Residue replacements in a nanobody against an FAD-linked oxidoreductase

The target is an FAD-linked oxidoreductase from Actinomycetes.

Target sequence: MRFVEMEYAVPRAALVEALRELKSMIERSPLRVSFPVEVRTAPADDITLSTASGRDSAYIAVHLYKGTPMRRYFSAAEEIFTAHEGRPHWGKLHTRDAAYLAKAYPRFGEFTALRDRLDPDRLFANPYLRRVLGD

Starting nanobody, numbered sequentially along the chain: QVQLQESGGGLVQAGGSLRLSCAASGNTYRTYRMGWYRQAPGKEREFVAAIERSGSTTYADSVKGRFTISRDNAKNTVYLQMNSLKPEDTAVYYCASGARTYWGQGTQVTVSS

Here is the predicted structure of the unmutated complex.
């Protein structure tokens, strides 16, 4: 059986309230969520596109099995995470675009400036990179 | 739990101003996004403005340049300064916190011609 995962990093200080909102959302939902919510922490770093760039971070991961009606659960979870300054794991499910990510990552502009210099013709672009980095 | 209490609504003539307040109590709200929403009779509740913990703000297009959201973390209060009010701004205004998990009871704003 396969599953889909979403993971967001929130500021460490926001962890408890983000979890309370997630619990409240799950309790109001008719959907049975059987997979545990996973939590881990990391200290701040200075890496340009790190989810922990510039802040102590807590990571919250949510899962549903593939084939479960999942859109409402993940949309509601993502709204909770983004309301707490969340930064998505780019290798997992998320719907954020460059407009959001530019605000969420303090050094986002340094990365896009480097991309503009190294790939001005966008030879290495794809639909995902256009969404998360912009044109 | 977070409890939200709005105040400052009332009747005002078109072109006038009002300042709404939303006092938050209970579990801390200072680390979270706060927002204002409104609902006119027969319409769905719509977004008005939001302010992040960092102070960054977002506004609906219909209120940009006329409304200003701000926060006072020492008083656990968020404000909506509404200038140049129009009859179409008439609605019940709601304060919300987090991912709209917590809501106030609303305050009526009526803008007359």
């Amino acid at each position: 059986m396969r599953f889909v995962e979403m993971e967001y990093a929130v500021p460490r200080a926001a962890l408890v309230e983000a979890l309370r909102e997630l619990k409240s959302m799950i309790e109001r939902s008719p959907l049975r969520v059987s997979f545990p919510v996973e939590v881990r922490t990391a200290p701040a770093d200075d890496i340009t596109l790190s989810t922990a760039s510039g802040r102590d971070s807590a990571y919250i991961a949510v899962h549903l099995y593939k084939g479960t009606p999942m859109r409402r659960y993940f949309s509601a979870a993502e709204e909770i995470f983004t309301a707490h300054e969340g930064r998505p794991h780019w290798g997992k499910l998320h719907t954020r675009d460059a407009a959001y990510l530019a605000k969420a990552y303090p050094r986002f502009g340094e990365f896009t400036a480097l991309r503009d210099r190294l790939d001005p013709d966008r030879l290495f672009a794809n639909p995902y990179l256009r969404r998360v980095l912009g044109d | 739990q977070v409890q939200l209490q709005e105040s400052g609504g009332g009747l005002v003539q078109a072109g006038g101003s009002l300042r709404l307040s939303c006092a938050a109590s209970g579990n801390t709200y200072r680390t979270y996004r706060m927002g204002w929403y409104r609902q006119a009779p027969g319409k769905e509740r719509e977004f008005v403005a939001a302010i992040e913990r960092s102070g960054s703000t977002t506004y609906a297009d219909s209120v940009k340049g006329r409304f200003t959201i701000s926060r006072d973390n020492a008083k656990n209060t968020v404000y909506l300064q509404m200038n140049s009010l129009k009859p179409e701004d008439t609605a019940v205004y709601y304060c919300a916190s987090g991912a709209r998990t917590y809501w106030g009871q609303g305050t009526q704003v009526t803008v007359s011609s």

All structures and all gains or losses in binding described here are computed rather than measured.

In the binder's CDR2 loop, Arg53 grazes the target's Glu85, and in CDR3, Arg100 forms a salt bridge with the target's Glu79. If the starting design acquires R53K and R100S, which way does binding move? Downward, most likely, so the starting design remains the incumbent, the best so far. The variant has no reliable modelled position on the target. Serine cannot keep the salt bridge, but either replacement could be responsible.

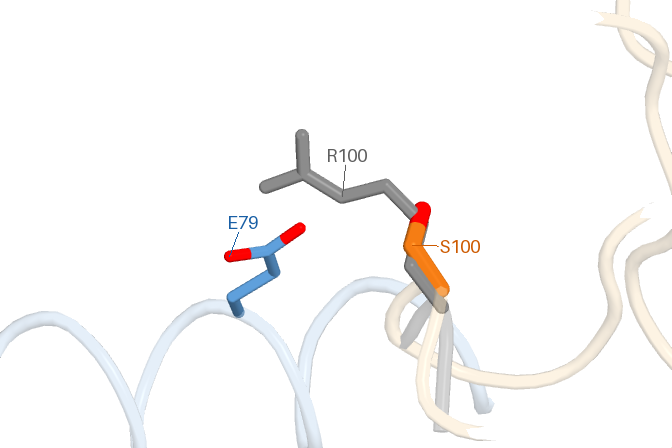
R100S overlaid on the earlier pose near target Glu79, with the old side chain gray, the new one orange and target residues blue. In every panel, a dashed line is a polar contact in that particular model; a bond that most other predictions lack is treated as absent in the text.

Binder Glu52 only brushes target Ala83, and Thr58, also in CDR2, makes no steady contact. Is E52M with T58D beneficial, detrimental or neutral? Beneficial, by a large predicted margin, and both replacements enter the incumbent. Met52 lies against target Glu85, while Asp58 has no regular partner. Exchanging a negative charge for a flexible, nonpolar side chain may relieve repulsion near that glutamate, though neither replacement is tested alone.

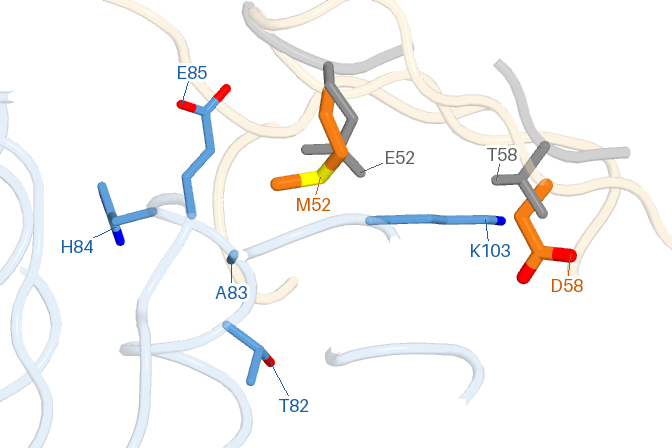
E52M and T58D, with target Thr82, Ala83, His84, Glu85 and Lys103.

Arg33 in the binder's CDR1 rests against target Ala83, and Ser54 in CDR2 just reaches target Glu85. Would a variant with R33M and S54K beat the incumbent? Probably not; it is predicted to fall far short and is dropped. No dependable complex emerges. Methionine lacks arginine's charge and hydrogen-bond donors, and lysine may be too long for serine's place, despite the acid nearby.

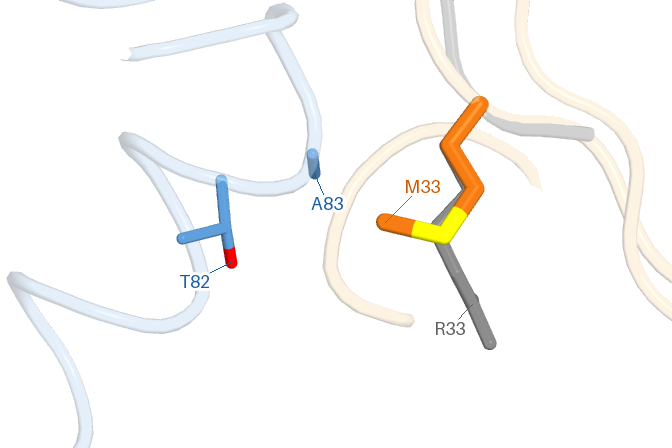
R33M overlaid on the earlier pose, with target Thr82 and Ala83.

Binder Tyr32, in CDR1, nestles against target Pro11, Ala14 and His84, while Ser56 in CDR2 has no lasting contact. With Y32E and S56R, does the binder hold more tightly or more loosely? Much more loosely, the prediction says, and the incumbent stays. The new contacts are uncertain, but a charged glutamate is plausibly a poor substitute for an aromatic ring against proline, alanine and histidine.

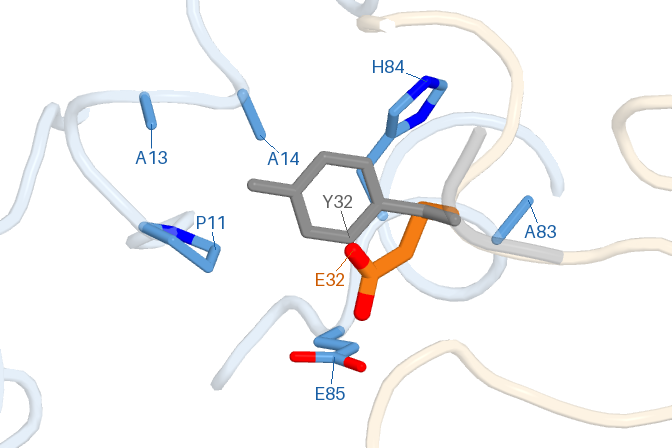
Y32E overlaid on the earlier pose, with target residues including Pro11, Ala14 and His84.

The binder's Tyr29 in CDR1 has no consistent partner, and its Tyr102 in CDR3 skims target Arg20. What happens to binding with Y29M and Y102D? It probably deteriorates sharply, so neither is kept. The variant cannot be placed with confidence, and the sparse original contacts do not explain so large a loss.

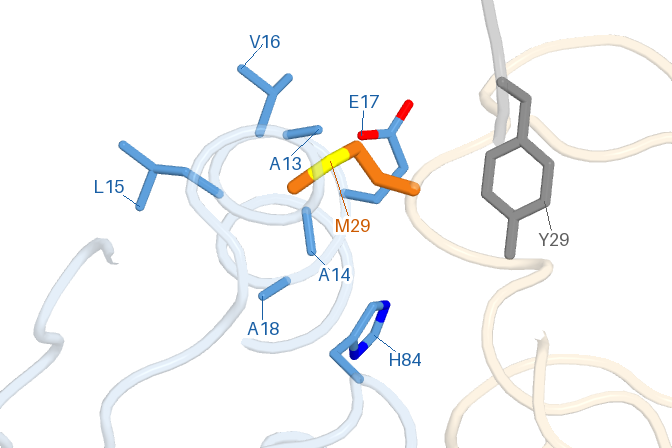
Y29M overlaid on the earlier pose, with target Ala13 through Ala18 and His84.

Binder Ala99, in CDR3, touches target Ile80 and hydrogen-bonds through its backbone to target Glu21; binder Tyr32 meets target Pro11, Ala14 and His84. Is Y32F with A99Y an upgrade? No, it is a large predicted downgrade, and the incumbent holds. The bound arrangement is unresolved. One replacement removes a hydroxyl and the other adds a bulky ring, and this pair alone cannot show which matters.

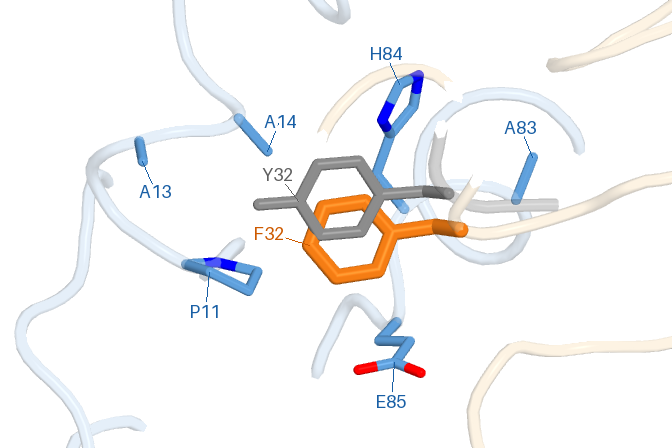
Y32F, with target residues including Pro11, Ala14, His84 and Glu85.

Gly98 in the binder's CDR3 makes glancing contact with target Glu21, while binder Tyr29 has no steady contact. If the incumbent acquires Y29H and G98I, where does binding go? Most likely far downward, and the pair is discarded. No convincing pose is found. Glycine allows tight spacing and unusual backbone angles, so branched isoleucine may crowd or reshape the loop.

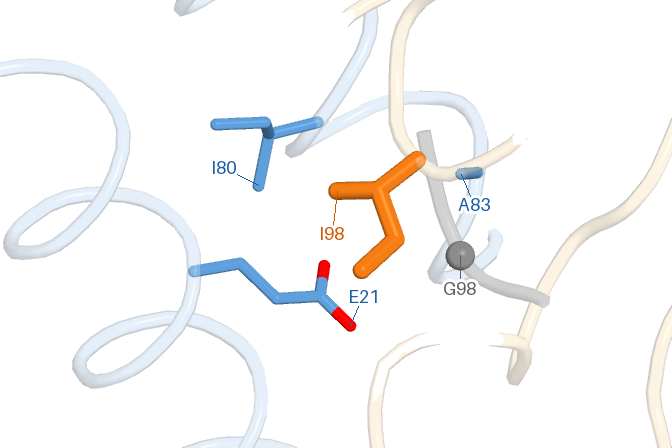
G98I, with target Glu21, Ile80 and Ala83.

Binder Arg100 pairs with target Glu79, and its CDR3 neighbor Thr101 both touches and hydrogen-bonds to target Glu21. Which label fits R100K with T101D: beneficial, detrimental or neutral? Strongly detrimental in the prediction, leaving the incumbent unchanged. The variant's contacts cannot be trusted, but lysine preserves the positive charge, whereas aspartate would put one acid beside another. Repulsion from Glu21 is a reasonable suspect.

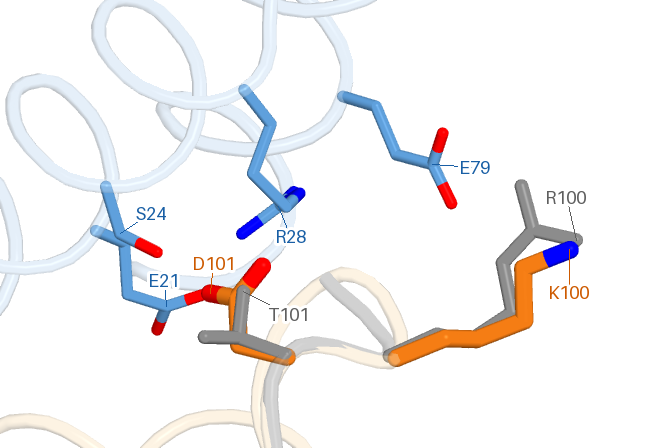
T101D and R100K overlaid on the earlier pose, with target Glu21, Ser24, Arg28 and Glu79.

Binder Gly98 brushes target Glu21, while binder Ala99 bonds to that residue through its backbone and leans on target Ile80. If built, would the G98R and A99E variant outdo the incumbent? Probably not; it is expected to bind far less well and is set aside. It has no settled pose. Arginine may not fit in glycine's space, and glutamate brings negative charge toward an already acidic patch.

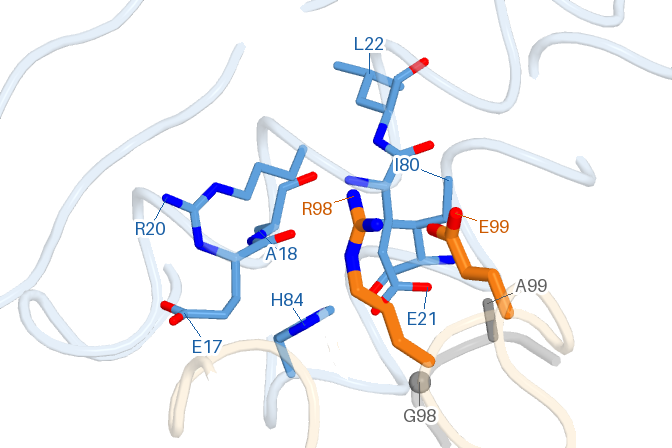
A99E and G98R overlaid on the earlier pose, with target residues including Glu17, Glu21 and Ile80.

Binder Arg33 sits against target Ala83, and binder Arg100 bridges to target Glu79. Do R33Y and R100S tighten or loosen binding? They are predicted to loosen it greatly, and neither carries forward. No reliable structure results. Removing two positive charges may weaken attraction to this glutamate-rich surface, though their separate contributions are unknown.

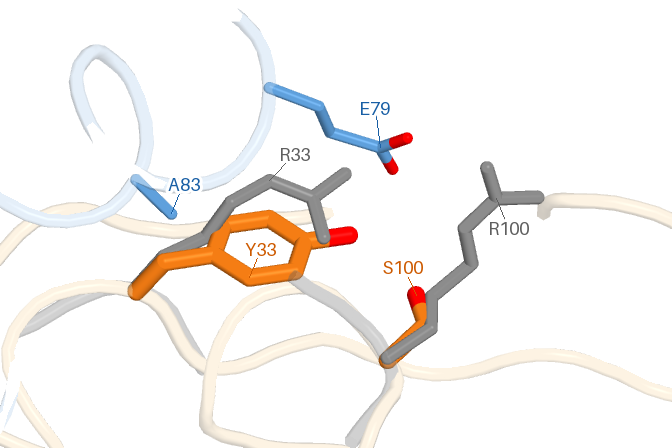
R33Y and R100S overlaid on the earlier pose, with target Glu79 and Ala83.

Binder Ala99 contacts target Glu21 and Ile80, next to the salt bridge from binder Arg100 to target Glu79. What becomes of binding with A99Y and R100K? It probably improves, and this variant becomes the incumbent. Tyr99 keeps the backbone bond to Glu21, hydrogen-bonds to Glu79 and spreads across target Glu79, Ile80 and Ala83. Lys100 has no steady contact, and binder Thr101 loses its packing against Glu21. The ring's broader coverage may outweigh these losses. Since A99Y is tolerated here, suspicion for its earlier setback shifts toward Y32F.

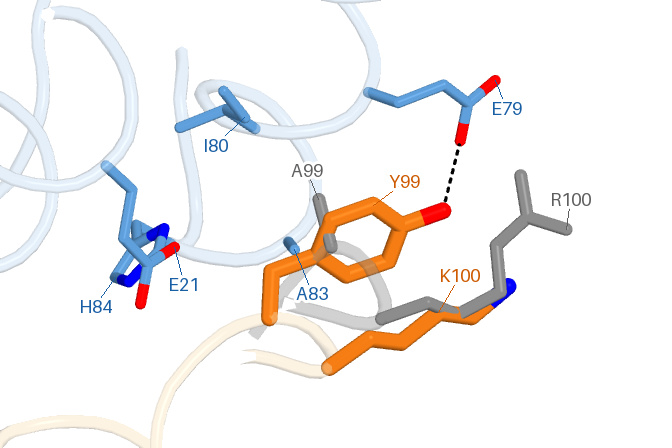
A99Y and R100K, with target Glu21, Glu79, Ile80, Ala83 and His84.

Binder Thr101 still hydrogen-bonds to target Glu21, while binder Tyr102 now lacks a regular contact. Is T101D with Y102D a step up from the incumbent? No, it is a steep predicted step down and is rejected. The complex is uncertain, but two added acids near Glu21 could be repelled, which fits the earlier losses involving each aspartate.

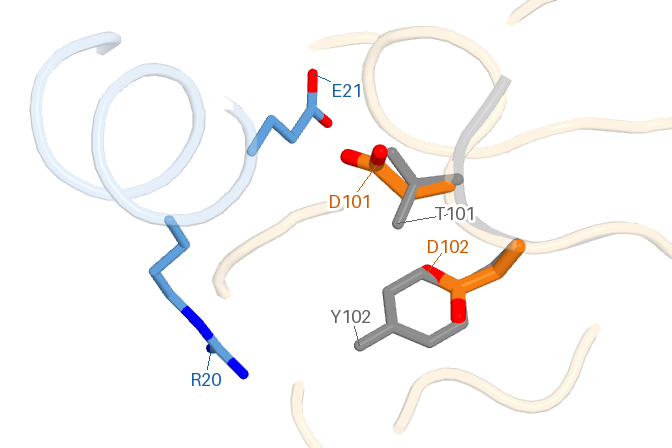
T101D and Y102D overlaid on the earlier pose, with target Arg20 and Glu21.

Thr31 in the binder's CDR1 lightly touches target Glu17, and binder Arg53 now grazes target Ala13. Should the incumbent gain T31H and R53W, in which direction does binding shift? Upward, most likely, and both are carried forward. His31 still only skims Glu17 and Trp53 has no steady partner, so their own contacts do not explain the gain. Elsewhere, binder Tyr29, Arg30 and Thr101 settle against target Arg20, Ala13 and Glu21, respectively, suggesting that the loops sit differently.

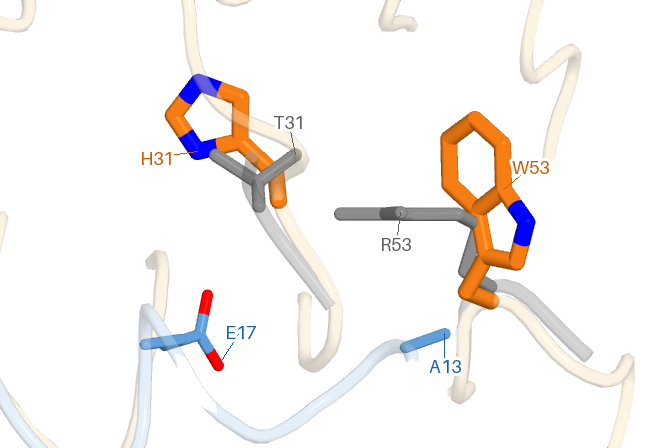
T31H and R53W, with target Ala13 and Glu17.

In this incumbent, Gly98 just reaches target Glu17 and Glu21, and binder Tyr102 hydrogen-bonds to target Arg20. Are G98K and Y102S together helpful, harmful or neutral? Very harmful to predicted binding, so the incumbent stands. No firm pose is available. Serine may be too short to reach Arg20, and lysine may crowd the loop despite its complementary charge.

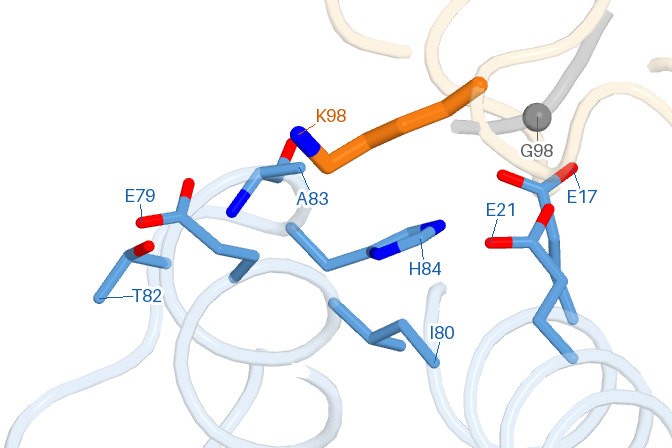
G98K overlaid on the earlier pose, with target residues including Glu17, Glu21 and Ile80.

Binder Tyr29 now lies along target Arg20 and hydrogen-bonds to it, while binder Ser54 hydrogen-bonds to target Glu85. Would Y29L with S54Y surpass the incumbent? Probably not; it trails badly in the prediction and is not kept. Its placement is doubtful. Leucine's side chain cannot form a hydrogen bond, and tyrosine's hydroxyl extends much farther than serine's, so both links may be lost.

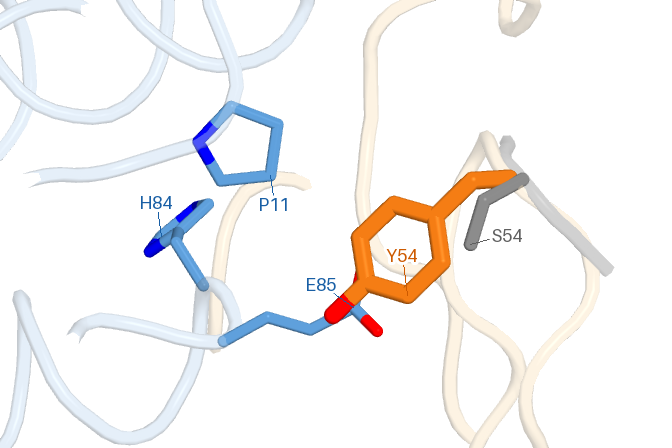
S54Y overlaid on the earlier pose, with target Pro11, His84 and Glu85.

Binder Tyr32 now fits against target Pro11, Ala13, Ala14, His84 and Glu85, with a hydrogen bond to Glu85 and a backbone bond to Glu17. Binder Gly98 brushes target Glu17 and Glu21. Is binding tighter or looser with Y32N and G98N? Far looser, as computed, and the incumbent remains. The new interface is unresolved, but asparagine probably cannot cover the ring's footprint, and it adds bulk where glycine has none.

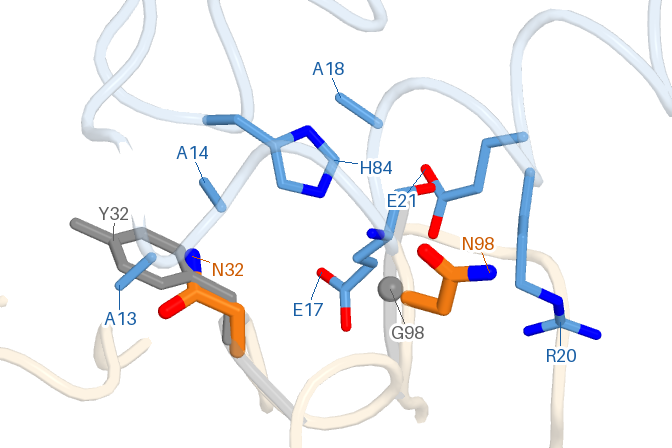
Y32N and G98N overlaid on the earlier pose, with target residues including Ala14, Glu17, Glu21 and His84.

Binder Tyr29 engages target Arg20, while binder Tyr99 covers target Glu79, Ile80 and Ala83 and bonds through its backbone to target Glu21. How does binding respond to Y29F and Y99S? It probably weakens greatly, and both are dropped. The modelled pose is unreliable. Phenylalanine lacks the hydroxyl that may hold Arg20, and serine gives up most of the packing surface; either could account for the loss.

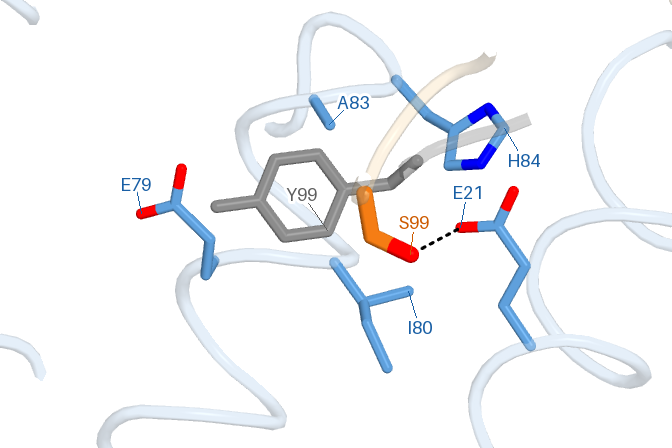
Y99S, with target Glu21, Glu79, Ile80, Ala83 and His84.

Binder Tyr32 occupies its patch around target Ala14 and His84, and both it and binder Ser56 hydrogen-bond to target Glu85. Is Y32K with S56D an upgrade? No, it is expected to be a major downgrade, and the incumbent is retained. No trustworthy complex appears. Lysine probably cannot reproduce the ring's flat contact, and aspartate would face Glu85 with a like charge.

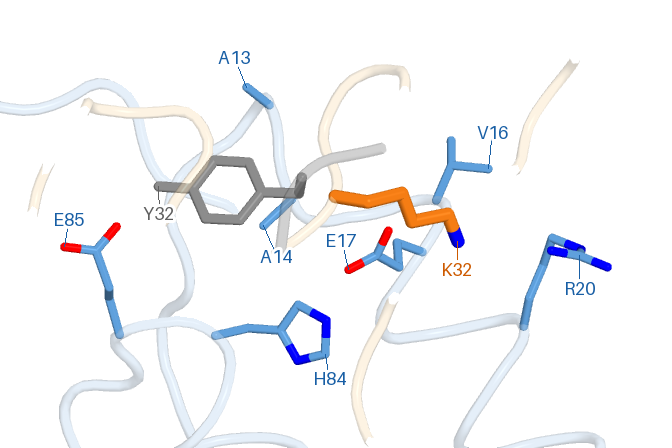
Y32K overlaid on the earlier pose, with target residues including Ala14, Glu17, His84 and Glu85.

The best design overall carries T31H, E52M, R53W, T58D, A99Y and R100K. It is predicted to bind far better than the start, and its interface is modelled with confidence.

Final sequence: QVQLQESGGGLVQAGGSLRLSCAASGNTYRHYRMGWYRQAPGKEREFVAAIMWSGSTDYADSVKGRFTISRDNAKNTVYLQMNSLKPEDTAVYYCASGYKTYWGQGTQVTVSS

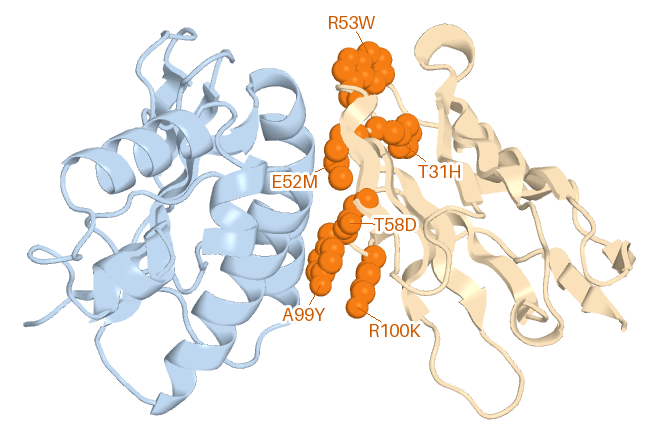
The whole final complex, with the target pale blue, the binder pale orange and side chains that differ from the start as orange spheres.

What does this target want from a binder? Because replacements come in pairs, preferences at single positions are inferences. The predictions favor tyrosines that combine packing with hydrogen bonding on a largely helical surface: binder Tyr32 against target Pro11, Ala13, Ala14, His84 and Glu85, and binder Tyr99 across target Glu79, Ile80 and Ala83. With Tyr99 present, the salt bridge from binder position 100 appears dispensable. Binder Tyr29 and Tyr102 supply hydrogen bonds to target Arg20.

Around those rings, the predictions favor uncharged side chains facing the target's acids: nonpolar Met52 and small, hydroxyl-bearing Ser54 and Ser56 at target Glu85, and Thr101 at target Glu21. They also favor keeping binder Arg33, which contacts target Ala83 and Glu17, and glycine at binder position 98. They disfavor acids at binder positions 56, 101 and 102, large side chains at 54, and any of the tested substitutes for tyrosine at 29 or 32, even phenylalanine.